The binder covered a mostly helical surface of rubrerythrin from Anaerocolumna, a mixture of aliphatic, amide and acidic side chains bordered by strands and loops. It was a 71-residue minibinder with three helices. All structures and outcomes described here came from computation, and no affinity was measured.

Target sequence: MDFQQSRTYVNLQDAFEGELISGGKYQIYGIRAREEGYIQIGNVYDIISHWELQHAIIWLRLLNGGTLPTTLENLVSSAQSESVDGNTTYREYARVAREEGFDAIAALFDGVANIELNHDLIFQDFAEDIVNNEVFCKPNEVLWICINCGNIMGGLCAPEICPICGFPQGYYQLYDTMF

Starting binder sequence: SPRARYIAGMSPAKKERHRQRLQRSQEGMDLAAGAIADLRRTSPPGDRLAEEIIEGLQKLIDELFKLAQRR

The two are predicted to dock like this:
Amino acid sequence: MDFQQSRTYVNLQDAFEGELISGGKYQIYGIRAREEGYIQIGNVYDIISHWELQHAIIWLRLLNGGTLPTTLENLVSSAQSESVDGNTTYREYARVAREEGFDAIAALFDGVANIELNHDLIFQDFAEDIVNNEVFCKPNEVLWICINCGNIMGGLCAPEICPICGFPQGYYQLYDTMF
Amino acid sequence: SPRARYIAGMSPAKKERHRQRLQRSQEGMDLAAGAIADLRRTSPPGDRLAEEIIEGLQKLIDELFKLAQRR
Repeated sequence: MDFQQSRTYVNLQDAFEGELISGGKYQIYGIRAREEGYIQIGNVYDIISHWELQHAIIWLRLLNGGTLPTTLENLVSSAQSESVDGNTTYREYARVAREEGFDAIAALFDGVANIELNHDLIFQDFAEDIVNNEVFCKPNEVLWICINCGNIMGGLCAPEICPICGFPQGYYQLYDTMF
Repeated sequence: SPRARYIAGMSPAKKERHRQRLQRSQEGMDLAAGAIADLRRTSPPGDRLAEEIIEGLQKLIDELFKLAQRR
């Protein structure tokens, strides 16, 4: 049986997409419910949205042979998707909106497109970091912050274990000195 | 500064992507600011739709500014 050419495979793809669409809508509907003072209804939308995400995870694992795609795979595909949206899809929407006289809506499409292109570059940077083993080591000495406890340490590489709280290296990131 | 030291240590590809992020962010903020100015000039007072669009454009400016400040 060729699973990837089956109707079941197509139905799994459609189920995955449908769960994401419904889940996203429910988060928005929850925002509106709370704006109107319906806190419980808003919370229920969030709960159901979370259940929709769990269903989507099941479908994606089945589509991907039992596991979620790797982070590197996801970064590459996310960068590609953002690039298409920012360079092509939303630019075409903006062009059409201008032709139809909706100049302010066109500006919104262009603005989102610019944000999408920024996301593209961010995902590419992280993908390069993974490929080059530079997520937790940099070519020059930098400051690292443990996001669990706030410990700040200088070095080429983040500690393998935070010496203050004991959390693993994965909790370190570059320290942003915007303070 | 720590930001300056991080930037100096980037690969050539990362330096170029950093430059592109700064450039795209500035271009996006300029475009949105221009659209806000045009809407304020051409919209009647109390135009609800225009005000919602201006708010959206201002949020886009804020987000692009934050993206320009990231490593």

Each trial was made on the current lead and compared with it. The starting design, which could not be placed on the target with confidence, served as the first lead.

Trial 1 made the replacement L60F in the binder's third helix, where the leucine had no reliably known contacts. Predicted affinity was lower. The variant also lacked a dependable pose, so there were no contacts to explain why the larger, aromatic side chain did worse.

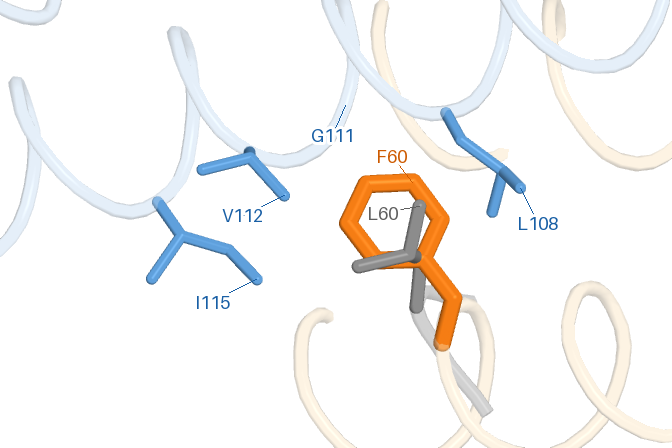
L60F beside target L108, G111, V112 and I115, with the old side chain in gray, the new one in orange and target residues in blue. Each close-up shows one of several predicted models, with close polar atoms joined by dashes; the description keeps to bonds found in a majority of the models.

Trial 2 tested R71Q at the binder's C-terminus, where the arginine's partners were likewise unknown. The modelled interaction stayed about as strong, and the starting design remained the current lead. Q71 made no lasting contact with the target, which suggested that a neutral amide had little to offer there.

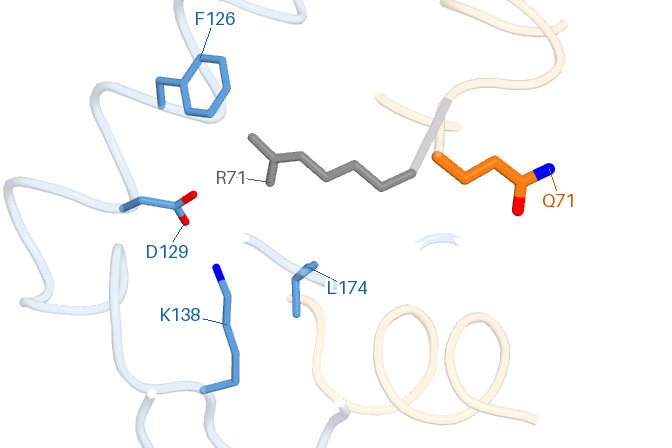
R71Q shown with target F126, D129, K138 and L174.

In trial 3, K14I put a branched hydrophobic residue in the second helix, in place of a lysine whose contacts could not be assigned. The modelled interaction got weaker. The replacement removed a positive charge, but with the variant's placement uncertain, the cause remained open.

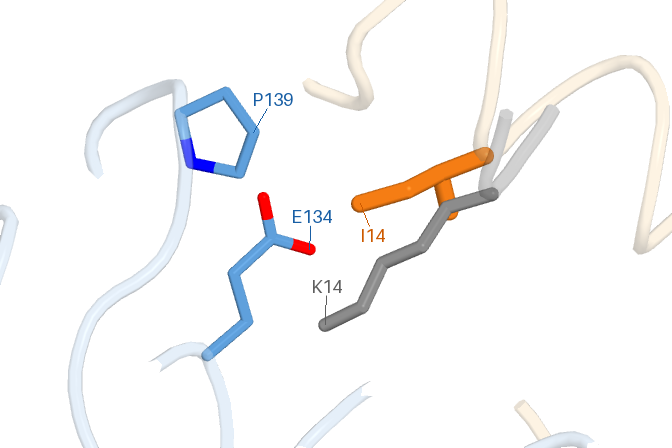
K14I near target E134 and P139, with the old binder laid onto the new pose.

Trial 4 combined S11Y+R17T, the first in a binder loop and the second in the second helix. Neither original residue had an established partner. Predicted affinity came out lower, again without a trustworthy pose. The effect of adding a bulky ring could not be separated from that of removing a charge.

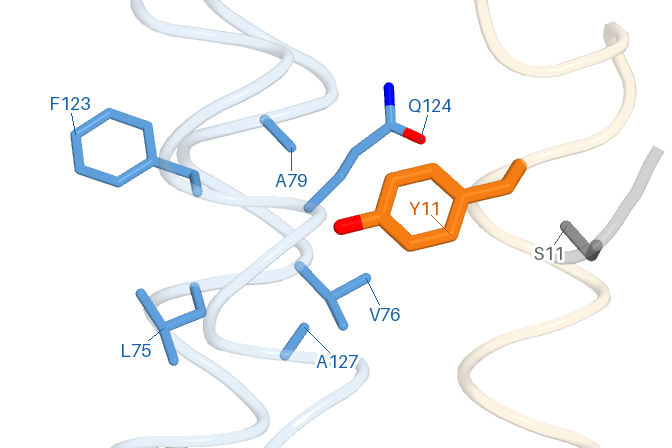
S11Y with target L75, V76, A79, F123, Q124 and A127, the old binder superimposed on the new pose.

Trial 5 reversed a charge in the first helix with R5E, at an arginine with no defined contacts. Predicted affinity was essentially unchanged, and the replacement was not kept. E5 only grazed target N140 and E141, perhaps too lightly for its charge to matter.

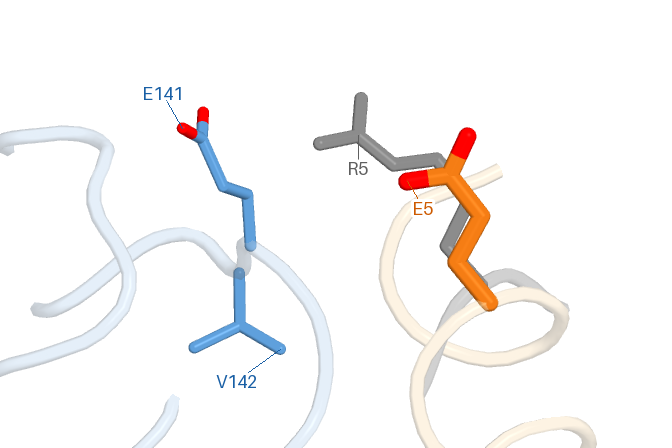
R5E next to target E141 and V142.

Trial 6 introduced G9H, also in the first helix, where the glycine's position relative to the target was uncertain. This made little difference to the modelled interaction. The histidine variant had no reliable pose either and was set aside.

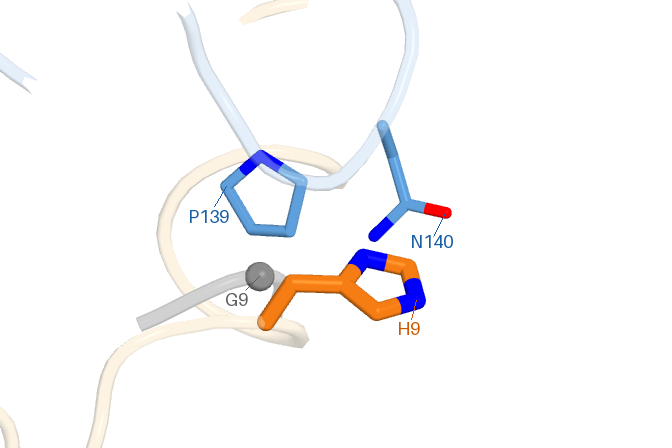
G9H alongside target P139 and N140.

In trial 7, I53V shortened a third-helix side chain of unknown contacts by one carbon. Predicted affinity held about level, so isoleucine stayed. The binder's placement was still unresolved, and the result said little about what this position might prefer in a well-defined complex.

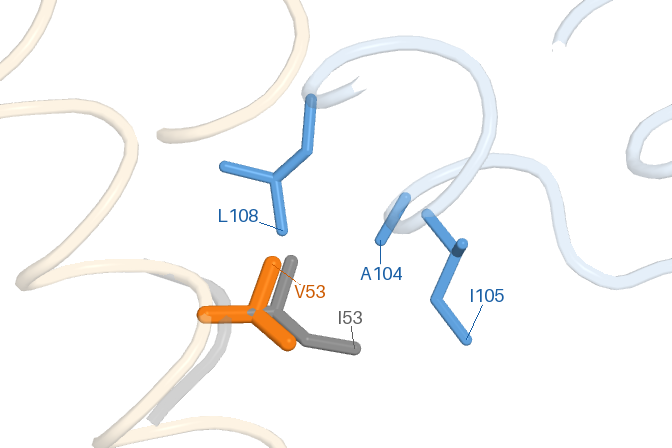
I53V with target A104, I105 and L108.

Trial 8 applied L39H+L64R to leucines in the second and third helices, neither with contacts that could be trusted. The pair weakened the modelled interaction, and no convincing pose emerged. Exchanging two hydrophobic side chains for polar ones might have harmed packing within the binder or against the target, but neither replacement was tested alone.

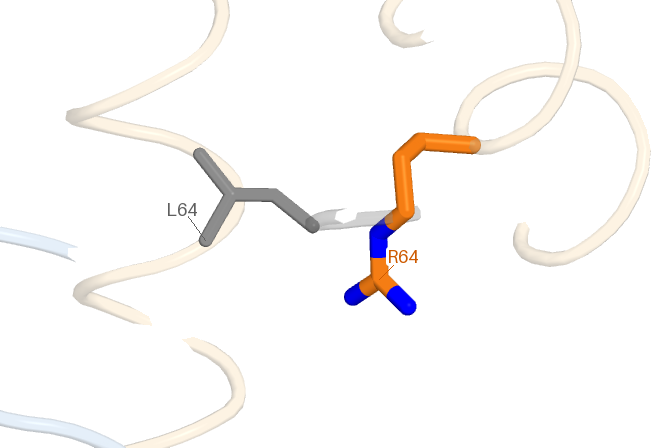
L64R with the old binder laid onto the new pose and no target residue close enough to draw.

Trial 9 made R24Y+L31I in the second helix, still on the starting design, so the partners of both old residues were undetermined. Predicted affinity was far higher, and this variant became the current lead, carrying both replacements forward.

The binder now had a defined position. Y24 lay against target N114, L117 and L121, and its backbone formed a hydrogen bond to N114. Two helical turns along, I31 rested on target A107 and D110. A tyrosine ring plausibly suited the two target leucines better than a flexible, charged arginine, while isoleucine may have fitted well over the small alanine. Because the replacements arrived together, the gain could be credited only to the pair.

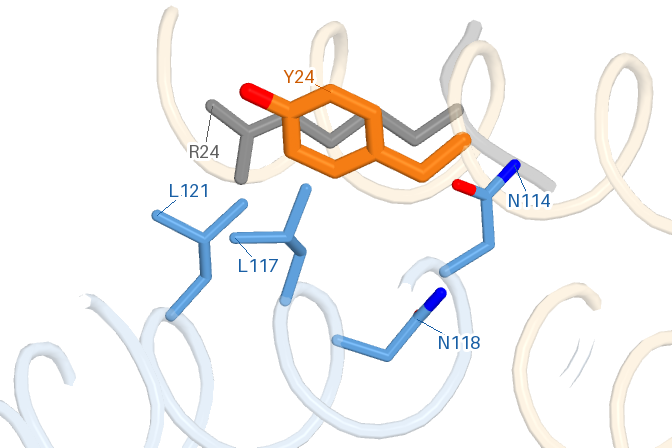
R24Y among target N114, L117, N118 and L121.

Trial 10 tested L57Y in the third helix, where the leucine sat against target A107 and L108. The modelled interaction became weaker. Y57 kept both neighbors and added a hydrogen bond to the backbone of target A104, but other contacts disappeared: binder L39 left target A104, binder I53 left target L108, and binder R71 lost its salt bridge to target D176. The larger ring probably disturbed the seating of the helices by more than the new hydrogen bond could repay.

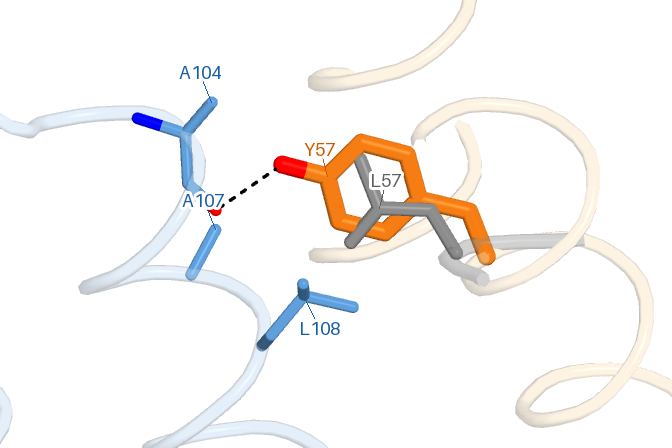
L57Y beside target A104, A107 and L108.

Trial 11 paired G9R+R70W. In the current lead, G9 only brushed target P139 and N140, while R70, in the binder's tail, leaned on target I122. Predicted affinity was lower, and neither replacement was retained.

R9 lay against target N140, and W70 reached target F126 and M178 as well as I122. The neighboring binder residue R71 gained a salt bridge to target D129, but came close to the like charge of target K138 and stopped packing against D176. Binder R5 also lost its backbone hydrogen bond to target N140, and binder K14 no longer packed against target D125. These rearrangements may have outweighed the added contacts, although the cost could not be assigned to either replacement.

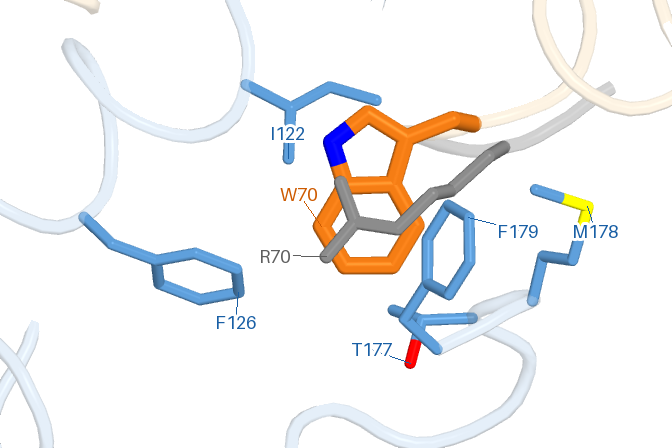
R70W with target I122, F126, T177, M178 and F179.

In trial 12, I53L changed the branching of a third-helix residue that touched target A104 and L108. The modelled interaction got stronger, and the replacement joined R24Y+L31I in the current lead. L53 touched only A104, and binder R71 lost both its packing and its salt bridge with target D176, so the contacts did not explain the gain. One possibility was that leucine suited the helix better than a beta-branched residue. That would fit the neutral result for valine, also beta-branched, though valine was tried before the binder had a clear pose.

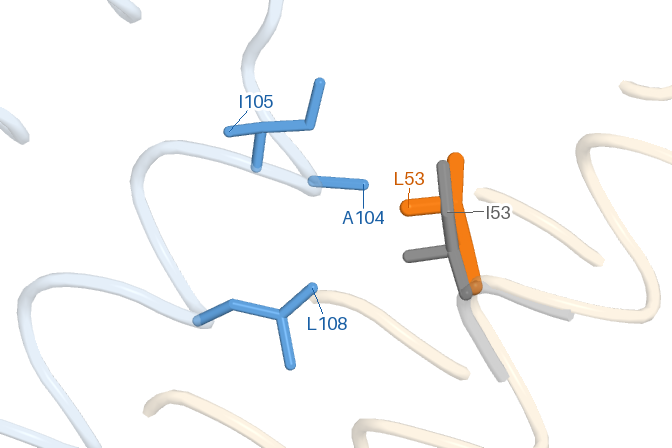
I53L near target A104, I105 and L108.

Trial 13 made D38E, lengthening an acidic side chain in the second helix that had no persistent contact with the target. Predicted affinity hardly moved, and the current lead stayed as it was. E38 found no steady partner either, consistent with a position outside the interface. Binder R71 regained its salt bridge to target D176 without evident benefit.

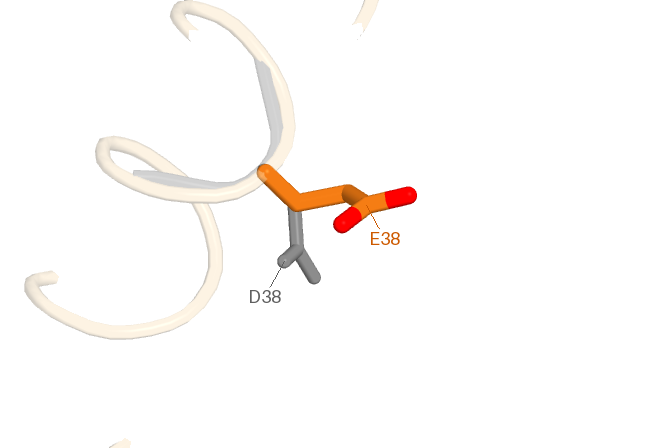
D38E, with no target residue near enough to be shown.

Trial 14 introduced L67Q in the third helix, where the leucine lay against target I115 and N118. The result was a weaker modelled interaction. Q67 preserved that packing and formed hydrogen bonds to target N118 and H119, but binder R21 lost contact with target I122, and binder L64 with target N114. An amide must give up water to enter an interface, and the new hydrogen bonds probably did not make up for that cost and the loss of nonpolar surface.

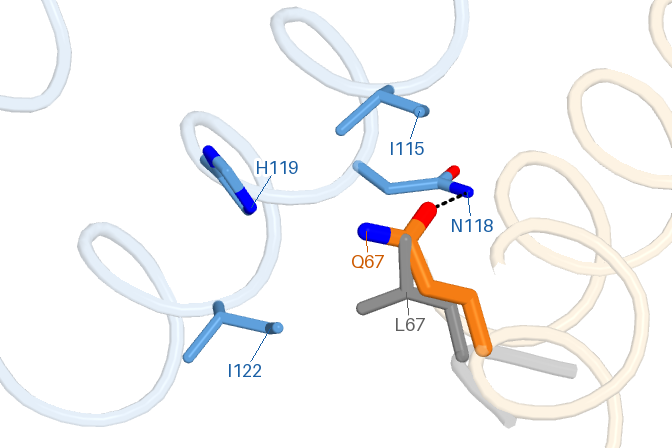
L67Q amid target I115, N118, H119 and I122.

Trial 15 tested R17I in the second helix. The arginine rested on target L121 and Q124 and formed salt bridges with target D125 and E128. Predicted affinity was far lower.

I17 retained only the contact with L121. Elsewhere, the hydrogen bonds from the backbone of binder R5 to target N140 and from binder S11 to target E128 were lost, while binder K14 traded its packing against target D125 for a salt bridge. Isoleucine could evidently cover the nearby leucine, but it lacked the reach and charge to engage the acidic pair, which likely helped hold this end of the binder in place.

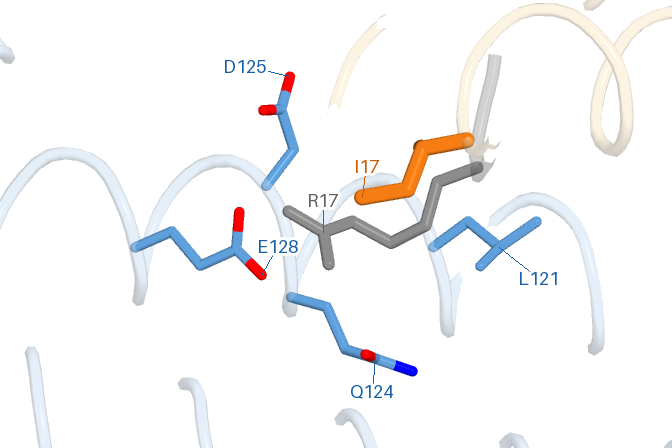
R17I opposite target L121, Q124, D125 and E128.

In trial 16, R71P replaced the terminal arginine, which in the current lead made only glancing contact with target D125 and D176. Predicted affinity was higher, and the proline was carried into the current lead. P71 merely skimmed D176, so no new contact accounted for the gain. A stiffer tail may have helped. Removing the charge with glutamine had made no clear difference, although that comparison came from the poorly placed starting design.

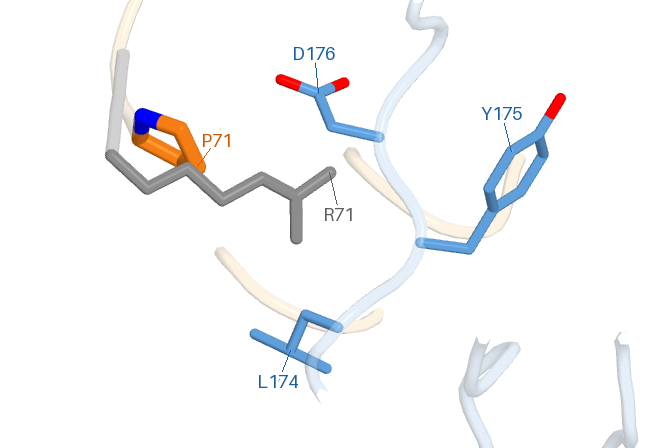
R71P beside target L174, Y175 and D176.

Trial 17 made R17E, reversing the charge of the arginine that lay on target L121 and Q124 and paired with target D125 and E128. The modelled interaction got much weaker. E17 put a negative charge close to both acids, and the arginine's packing and salt bridges were gone. As with isoleucine, binder R5 and S11 lost their hydrogen bonds and binder K14 lost its packing against target D125. Repulsion probably contributed, but the large loss with uncharged isoleucine suggested that removing the arginine was damaging in itself. The earlier S11Y+R17T result agreed with this without isolating it.

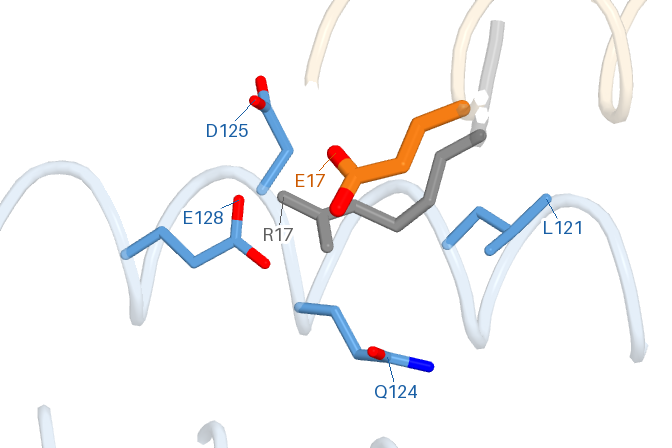
R17E with target L121, Q124, D125 and E128.

The best design overall was that of trial 16, which carried R24Y+L31I+I53L+R71P. Its predicted affinity was far higher than that of the starting design, and its interface was modelled with confidence.

Final binder sequence: SPRARYIAGMSPAKKERHRQRLQYSQEGMDIAAGAIADLRRTSPPGDRLAEELIEGLQKLIDELFKLAQRP

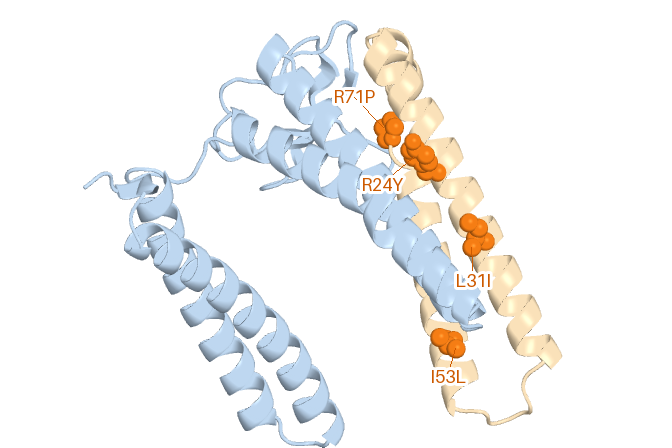
The whole final complex, with the target in pale blue, the binder in pale orange and the side chains that differ from the start as orange spheres.

Against this target, the predictions favored a binder that set positive charge opposite the acidic patch and hydrophobic side chains along the adjoining helical surface. The clearest preference was for arginine at binder position 17, where it could lie over target L121 and pair with both D125 and E128. Nearby in the final model, binder K14 formed a salt bridge with target D129, and binder S11 a hydrogen bond with target E128. Farther along the second helix, the favored combination was tyrosine at 24, over target N114, L117 and L121, with isoleucine at 31, over target A107 and D110.

On the third helix, the predictions favored leucine at 53 against target A104, at 57 against target A107 and L108, and at 67 against target I115 and N118. Binder L39, L60 and L64 extended this nonpolar face, though the evidence for them was less direct. The first helix covered the edge of the site, with binder Y6 on target K138, V142 and L174 and binder R3 paired with target D176, but neither position was varied. At the binder's C-terminus, proline was preferred despite making almost no contact.

The changes to avoid, by these predictions, were a hydrophobic or acidic residue at binder position 17, aromatic rings in place of the leucines at 57 and 60, and a polar amide at 67. Extra hydrogen bonds or a larger side chain did not raise predicted affinity when they came at the expense of packing elsewhere in the interface.